Researcher: The target is holo-[acyl-carrier-protein] synthase from Alphaproteobacteria: MLIGVGNDIVDIRRIEAVLDRMGERFIERILRPGERAYCERRHDFAAAVARHYALKEAAVKALGTGFRYGVGWRDVGLARPAPGQAFSKPMLTFEGGARQRIEAMLRPGEEVVADWSMSDEPPYATAYVVLFATEAGREKGPRAHAIAPTSEGA

The starting binder is this nanobody, with residues numbered sequentially along the chain: QVQLQESGGGLVQPGGSLRLSCAASGFTFNFYQMSWVRQAPGEGREWVSDIGPFDRGTFYADSVKGRFTIARDNVKNTLYLLMDSLKSDDTAVYYCARHSASYPGSSLGAYPHWGQGTQVTVSS

Here is the predicted structure of the unmutated complex.
Amino acid sequence: MLIGVGNDIVDIRRIEAVLDRMGERFIERILRPGERAYCERRHDFAAAVARHYALKEAAVKALGTGFRYGVGWRDVGLARPAPGQAFSKPMLTFEGGARQRIEAMLRPGEEVVADWSMSDEPPYATAYVVLFATEAGREKGPRAHAIAPTSEGA
Amino acid sequence: QVQLQESGGGLVQPGGSLRLSCAASGFTFNFYQMSWVRQAPGEGREWVSDIGPFDRGTFYADSVKGRFTIARDNVKNTLYLLMDSLKSDDTAVYYCARHSASYPGSSLGAYPHWGQGTQVTVSS
């Protein structure tokens, strides 16, 4: 069952203006360490940051929360595949307040599956997120790992 | 505020060498592609060389390949152009420029921030 859809479009020039004003603090506020490392490997660093910014906005729109109700910027984002699994699409994962919101939306025996896409055409970056509820343990497509269980109490 | 300040220009004989510097301030230098652009008297601006954010790649115009080297020091926030085997055709004002990731190409319109320039004159 469809839970929500979210999209966002971001002007890369606005991201550059924020980077000029806040520098490292902006990156630390919105990106997980793995997302930052990925963006640093891109030729178009500010555009890569803008795409991830748009993805996080799209994700919280699909949740229906925005960055409210305890949902922070780093609670939603991409988990890159391990080395040697580089052909797998990164999973969109939900942690902290975002995970708590998802768990509150599910009926017994359900889990959430997320799928996503991002793109840019300068000066704009965009992202799209779709959330579905499905029966837990049901066979999922190659992208069904986005709401993978995270270790609790670590 | 973004500030770029070039230095190291001067008069040099053909075959000589020169090192240009560009001091950057008002932004996180490491995040941006930086460029050298030159303008000869009475001519339009000509792209010379790029260096990517986080030192990711260097690129050169065909007219300078093998003679010029672009480098950056991300601790000192300084861009460099090491110029060897200088020719009279290299006589120009050299500008340091910061690229915008919001622009899709290498168009000169993709450099919203420029320095004041430093004069390089190659004459016998």

Modeller: All structures and effects on binding here are computed by a model, not measured.

Researcher: The first trial puts leucine in place of Pro53 in the binder's CDR2, where proline rests against the target's Phe45. What happens?

Modeller: Predicted affinity falls, so the starting design remains the baseline, the best so far. The model cannot place the variant with confidence. Proline's rigid ring may hold CDR2 in a shape that suits this target loop.

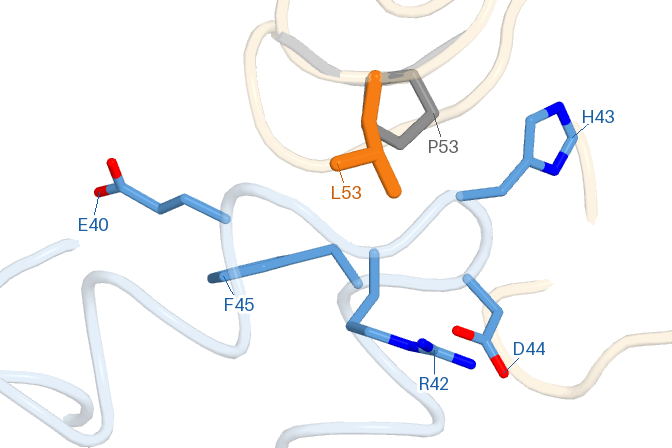
Leucine (orange) in place of Pro53 (gray), overlaid on the earlier pose, with target residues including His43 and Phe45 in blue. Throughout, dashed lines are the polar contacts of just the one model drawn; the text goes by what most predictions agree on, which may be fewer bonds.

Researcher: What about alanine in place of Ser102? This CDR3 serine lies against the target's Ile12, Arg13 and Pro123.

Modeller: That is expected to help greatly, and it becomes the baseline. Alanine keeps the same neighbours. They offer a largely nonpolar surface, counting the stem of Arg13, so removing the hydroxyl probably avoids the cost of burying a polar group.

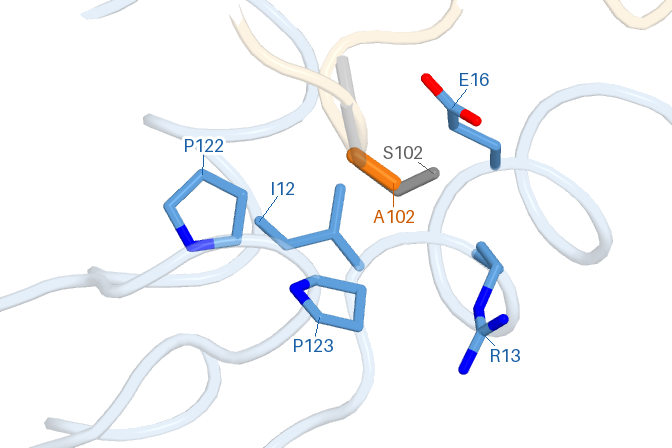
Alanine in place of Ser102, with target residues including Ile12, Arg13 and Pro123.

Researcher: Arg98 in CDR3 forms a salt bridge with the target's Asp20. How does lysine in its place fare?

Modeller: Predicted affinity is about the same, and the baseline keeps arginine. Lysine has no lasting contact with the target, but the binder's Phe27 now meets Asp20, and its Thr28 hydrogen-bonds to Asp20 and the target's Leu19 backbone. Those gains may offset the lost bridge.

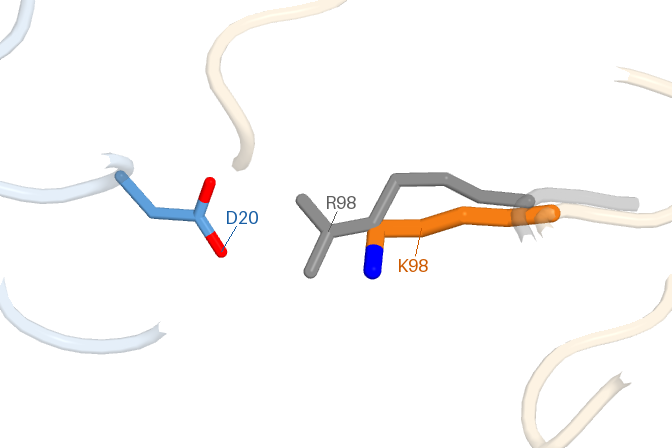
Lysine in place of Arg98, with the target's Asp20.

Researcher: And lysine in place of Phe31? That CDR1 ring sits among the target's Leu19, Gly23, Glu24, Ile27 and Phe45.

Modeller: The variant is far less likely to bind, by the model, and is set aside. No reliable binding arrangement emerges. Lysine probably brings a charge into a mostly hydrophobic patch while giving up the ring's broad packing surface.

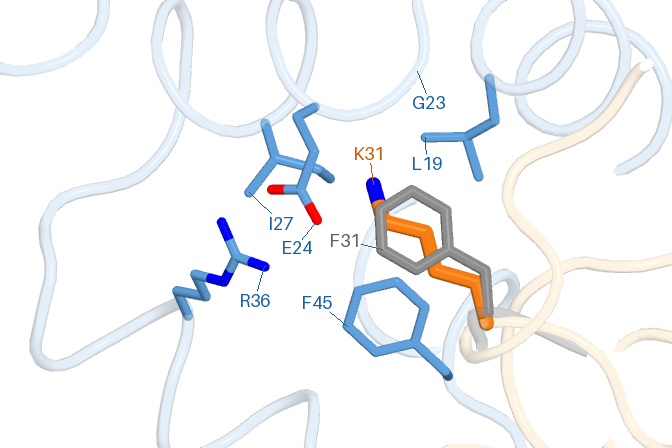
Lysine in place of Phe31, overlaid on the earlier pose, with target residues including Leu19, Ile27 and Phe45.

Researcher: In CDR3, Pro104 leans on the target's Pro122. What does arginine in its place do?

Modeller: Predicted affinity rises, and Arg104 joins Ala102 in the baseline. It forms a salt bridge with Glu121 on a target strand. The long, positive side chain apparently reaches an acidic patch that proline cannot use.

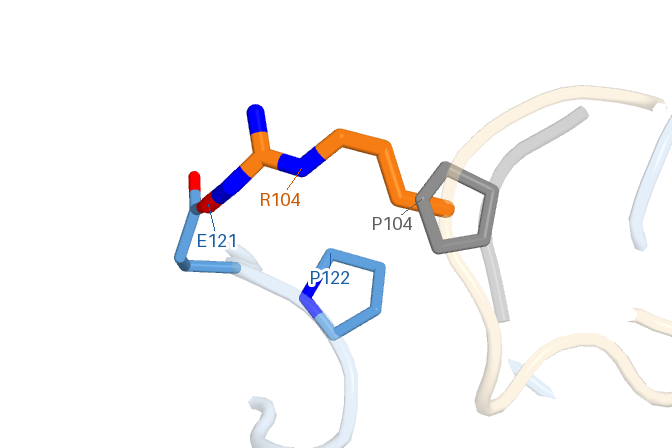
Arginine in place of Pro104, with the target's Glu121 and Pro122.

Researcher: What about tyrosine in place of Arg98, the binder's salt-bridge partner for the target's Asp20?

Modeller: It is predicted to be very harmful, so arginine stays. Tyrosine finds no stable partner. The binder's Thr28 gains a hydrogen bond to the target's Leu19 backbone and its Tyr32 settles against Asp20, while its Phe31 loses the target's Glu24. Since lysine is tolerated without the bridge, the cause may be the missing positive charge or the stiff, bulky ring.

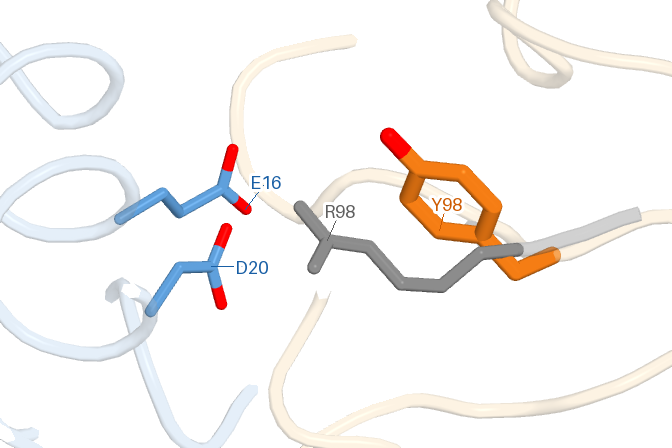
Tyrosine in place of Arg98, with the target's Glu16 and Asp20.

Researcher: Phe54 in CDR2 contacts the target's Glu40 and Phe45. How does lysine in its place compare?

Modeller: Predicted affinity falls sharply, and the baseline stands. The model is unsure where this variant sits. Lysine could in principle pair with Glu40, but that seems a poor substitute for an aromatic ring against Phe45.

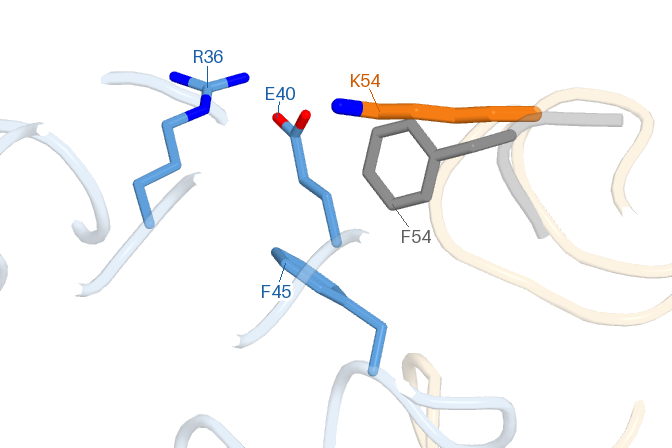
Lysine in place of Phe54, overlaid on the earlier pose, with the target's Arg36, Glu40 and Phe45.

Researcher: And arginine in place of Ser100, the CDR3 serine that hydrogen-bonds to the target's Glu16?

Modeller: That is expected to hurt badly and is not kept. The predicted complex becomes uncertain. Although arginine complements glutamate's charge, there is probably too little room for it so close to the target helix.

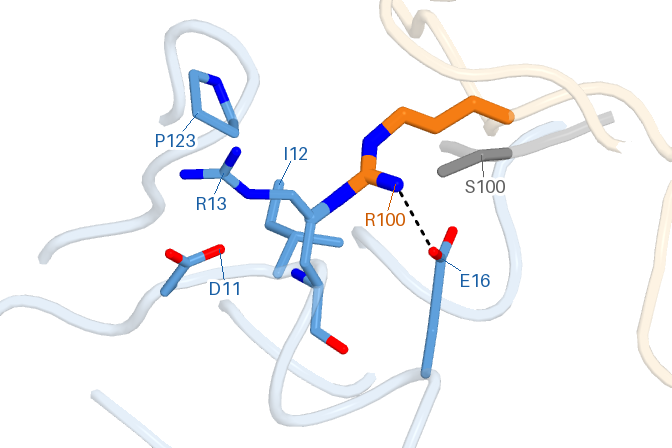
Arginine in place of Ser100, with target residues including Ile12, Arg13 and Glu16.

Researcher: Gly26 in CDR1 only grazes the target's Asp20. What comes of asparagine in its place?

Modeller: The change is predicted to be harmless but no help, so glycine stays. Asparagine also just brushes Asp20, which suggests that this position is too peripheral for the added amide to matter.

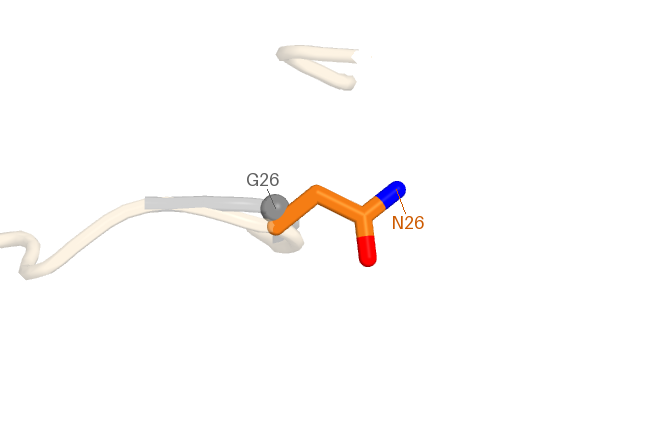
Asparagine in place of Gly26, with no target residue near enough to show.

Researcher: What about isoleucine in place of Ser100, the binder residue hydrogen-bonded to the target's Glu16?

Modeller: By the model, binding becomes much less likely, and serine is retained. No dependable placement is found. Isoleucine's side chain cannot make the hydrogen bond and, like arginine, is much larger than serine. Both trials suggest a need for something small and polar.

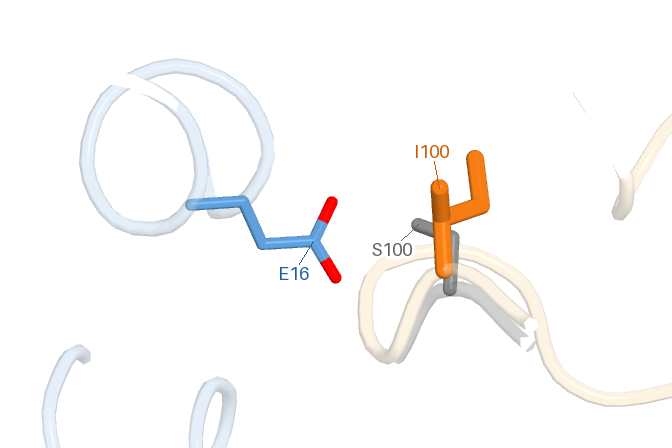
Isoleucine in place of Ser100, with the target's Glu16.

Researcher: Thr28 in CDR1 has only faint contact with the target's Leu19, Gly23 and Glu24. How does tryptophan in its place do?

Modeller: It is expected to hurt, so the baseline keeps threonine. Tryptophan lies against Gly23 and Glu24, while the binder's Phe31 loses touch with Glu24. The large ring may crowd its neighbour, though these contacts alone do not settle the cause.

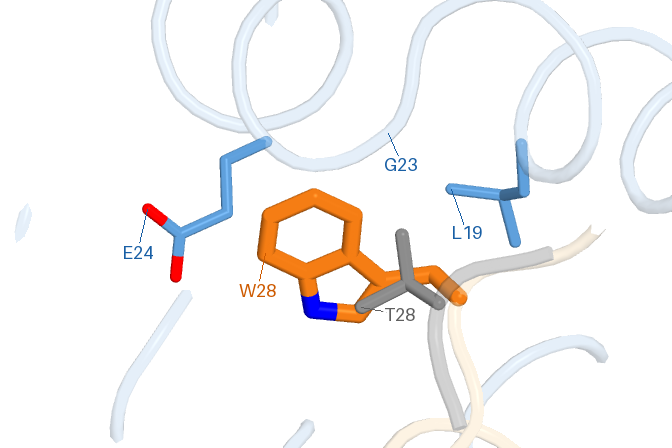
Tryptophan in place of Thr28, with the target's Leu19, Gly23 and Glu24.

Researcher: And valine in place of Ala102, where CDR3 meets the target's Ile12, Arg13 and Pro123?

Modeller: Predicted affinity falls steeply, and alanine stays. Valine touches the same residues, so the difference probably lies in fit. A snug site could accept alanine's methyl group while penalising both valine's branching and serine's polarity.

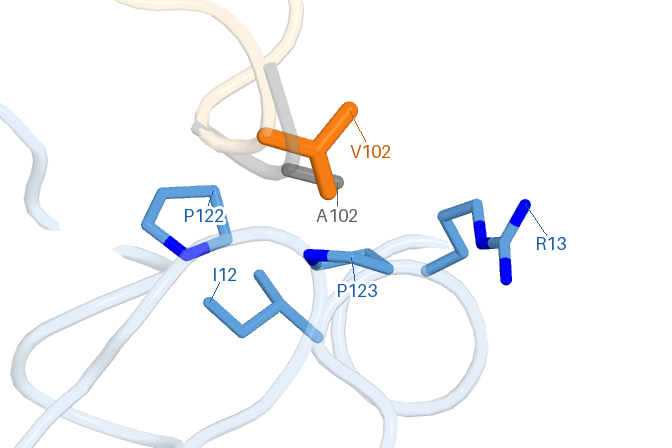
Valine in place of Ala102, with the target's Ile12, Arg13, Pro122 and Pro123.

Researcher: What does tyrosine in place of Phe31 do? The binder's ring there contacts the target's Leu19, Gly23, Glu24, Ile27 and Phe45.

Modeller: The variant is about as likely to bind, by the model, and phenylalanine remains. Tyrosine keeps those contacts except Glu24. Set beside the lysine trial, this suggests that the aromatic ring matters and an added hydroxyl is tolerated.

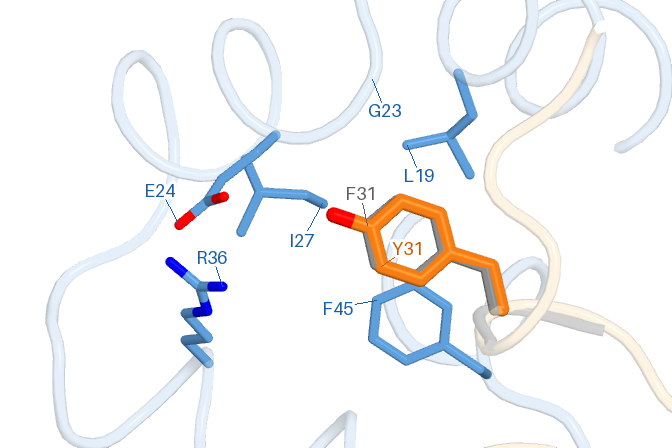
Tyrosine in place of Phe31, with target residues including Leu19, Gly23, Ile27 and Phe45.

Researcher: Tyr32 in CDR1 rests on the target's Glu16 and hydrogen-bonds to its Asp20. What about asparagine in its place?

Modeller: That is predicted to be harmful and is dropped. Asparagine makes no persistent contact, and the binder's Ala101 comes away from the target's Ala47. Asparagine can form hydrogen bonds, but is probably too short to reach the helix from here.

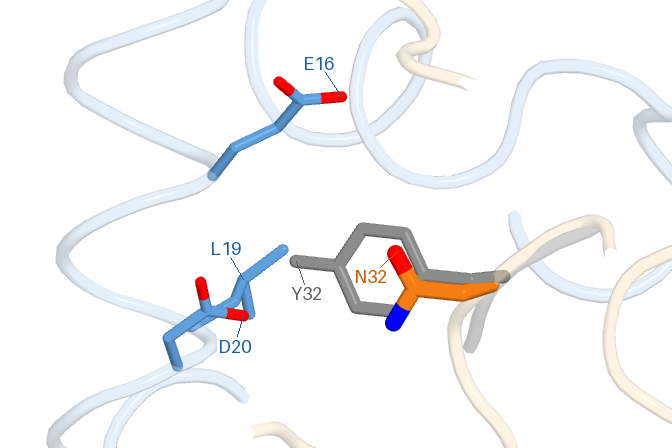
Asparagine in place of Tyr32, with the target's Glu16, Leu19 and Asp20.

Researcher: His99 in CDR3 only skims the target's Asp44. How does arginine in its place fare?

Modeller: The model makes this variant more likely to bind, and Arg99 enters the baseline. It holds no consistent contact with the target, so direct interactions do not explain the gain. Longer-range attraction to acidic residues or an effect on CDR3's shape is possible.

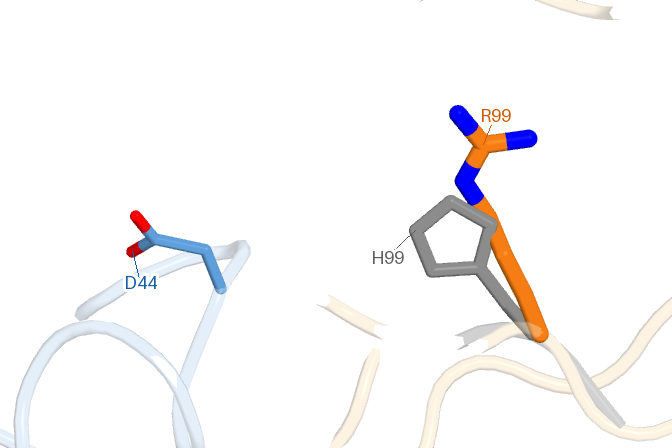
Arginine in place of His99, with the target's Asp44.

Researcher: And phenylalanine in place of Arg104? In the baseline, this binder arginine forms a salt bridge with the target's Glu121 and lies along its Pro122.

Modeller: Predicted affinity falls, so arginine is kept. Phenylalanine still meets Pro122 but loses the bridge. As with proline here, packing alone seems to be worth less than pairing with the acidic strand.

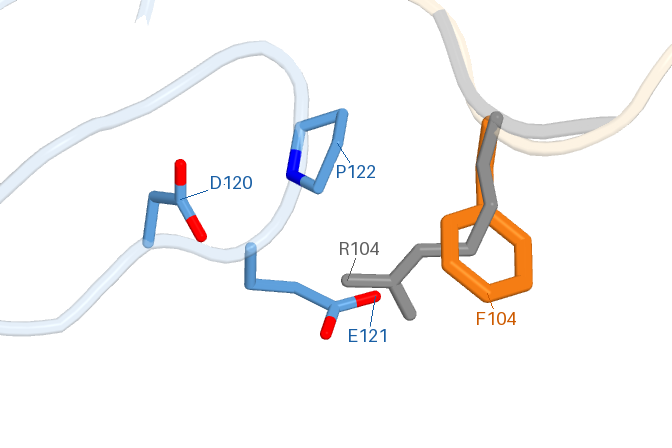
Phenylalanine in place of Arg104, with the target's Asp120, Glu121 and Pro122.

Researcher: What happens with isoleucine in place of Phe54, the CDR2 ring against the target's Glu40 and Phe45?

Modeller: It is expected to hurt a great deal, and the baseline is unchanged. Isoleucine reaches Glu40 but not Phe45, and the binder's Phe31 loses the target's Gly23 and Glu24. With lysine also faring poorly, the site appears to need the reach and flat face of a ring, beyond simple hydrophobicity.

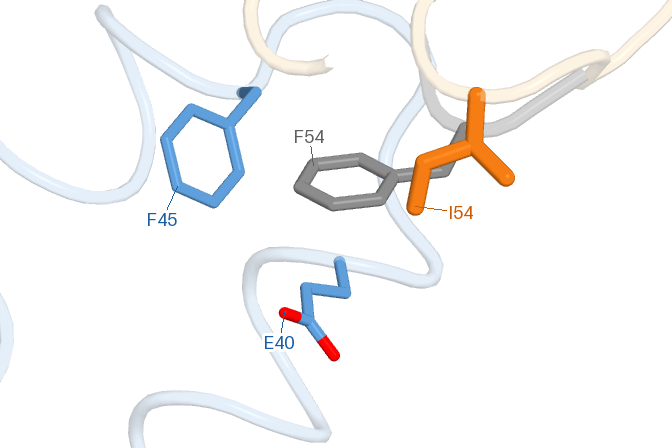
Isoleucine in place of Phe54, with the target's Glu40 and Phe45.

Researcher: Phe29 in CDR1 has no regular contact with the target. What about serine in its place?

Modeller: The change is predicted to be helpful and joins the baseline. Serine does not engage the target either, but the binder's Phe27 now rests on the target's Asp20, while the binder's Phe31 loses the target's Glu24. Removing a bulky side chain may let CDR1 settle differently, an indirect effect.

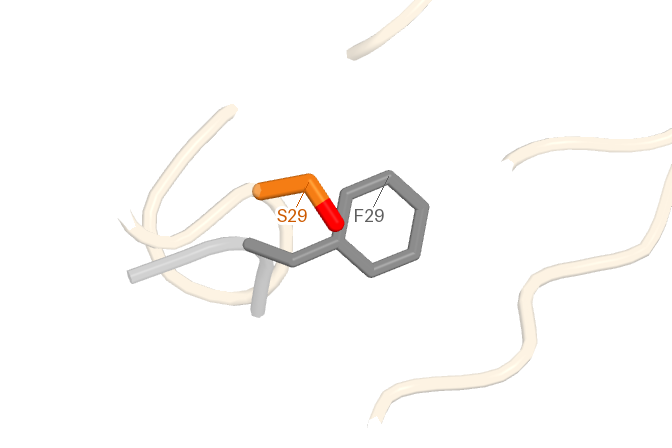
Serine in place of Phe29, with no target residue near enough to show.

Researcher: Which design ranks best overall?

Modeller: The one carrying Ser29, Arg99, Ala102 and Arg104. By the model, it is far more likely to bind than the starting design, and its interface is predicted with confidence. Its sequence is: QVQLQESGGGLVQPGGSLRLSCAASGFTSNFYQMSWVRQAPGEGREWVSDIGPFDRGTFYADSVKGRFTIARDNVKNTLYLLMDSLKSDDTAVYYCARRSAAYRGSSLGAYPHWGQGTQVTVSS

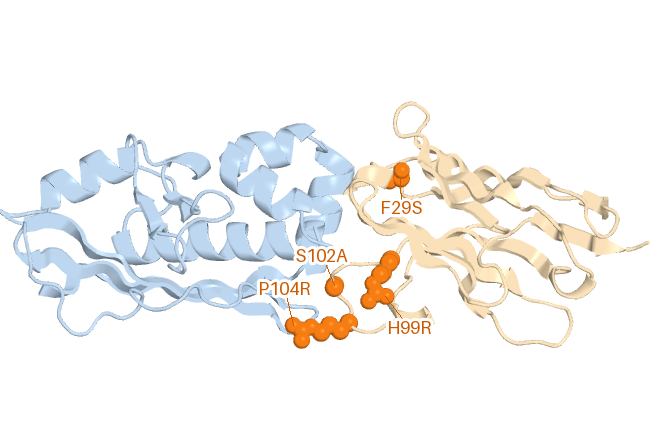
The whole final complex, with the target in pale blue, the binder in pale orange and the side chains that differ from the start as orange spheres.

Researcher: What does this target want from a binder?

Modeller: The predictions favor aromatic rings around the target's Phe45: phenylalanine or tyrosine at binder position 31, which also covers the target's Leu19 and Ile27, and phenylalanine at 54, with Pro53 beside it.

Along the target helix bearing Glu16 and Asp20, they favor hydrogen-bond donors of the right length, namely the binder's Tyr32 and Ser100, with arginine or lysine at 98. Binder position 102 does best with a small, nonpolar alanine against the target's Ile12, Arg13 and Pro123. At 104, arginine suits the acidic target strand, pairing with Glu121 in earlier designs and Asp120 in the final one. The binder's Ser29 and Arg99 are also favored, apparently indirectly.

The predictions argue against losing the rings at binder positions 31, 32 and 54, putting leucine at 53, or exchanging the positive charge at 98 or 104 for an aromatic ring. They also disfavor added bulk at 28, 100 and 102, even where it offers extra contact or a complementary charge.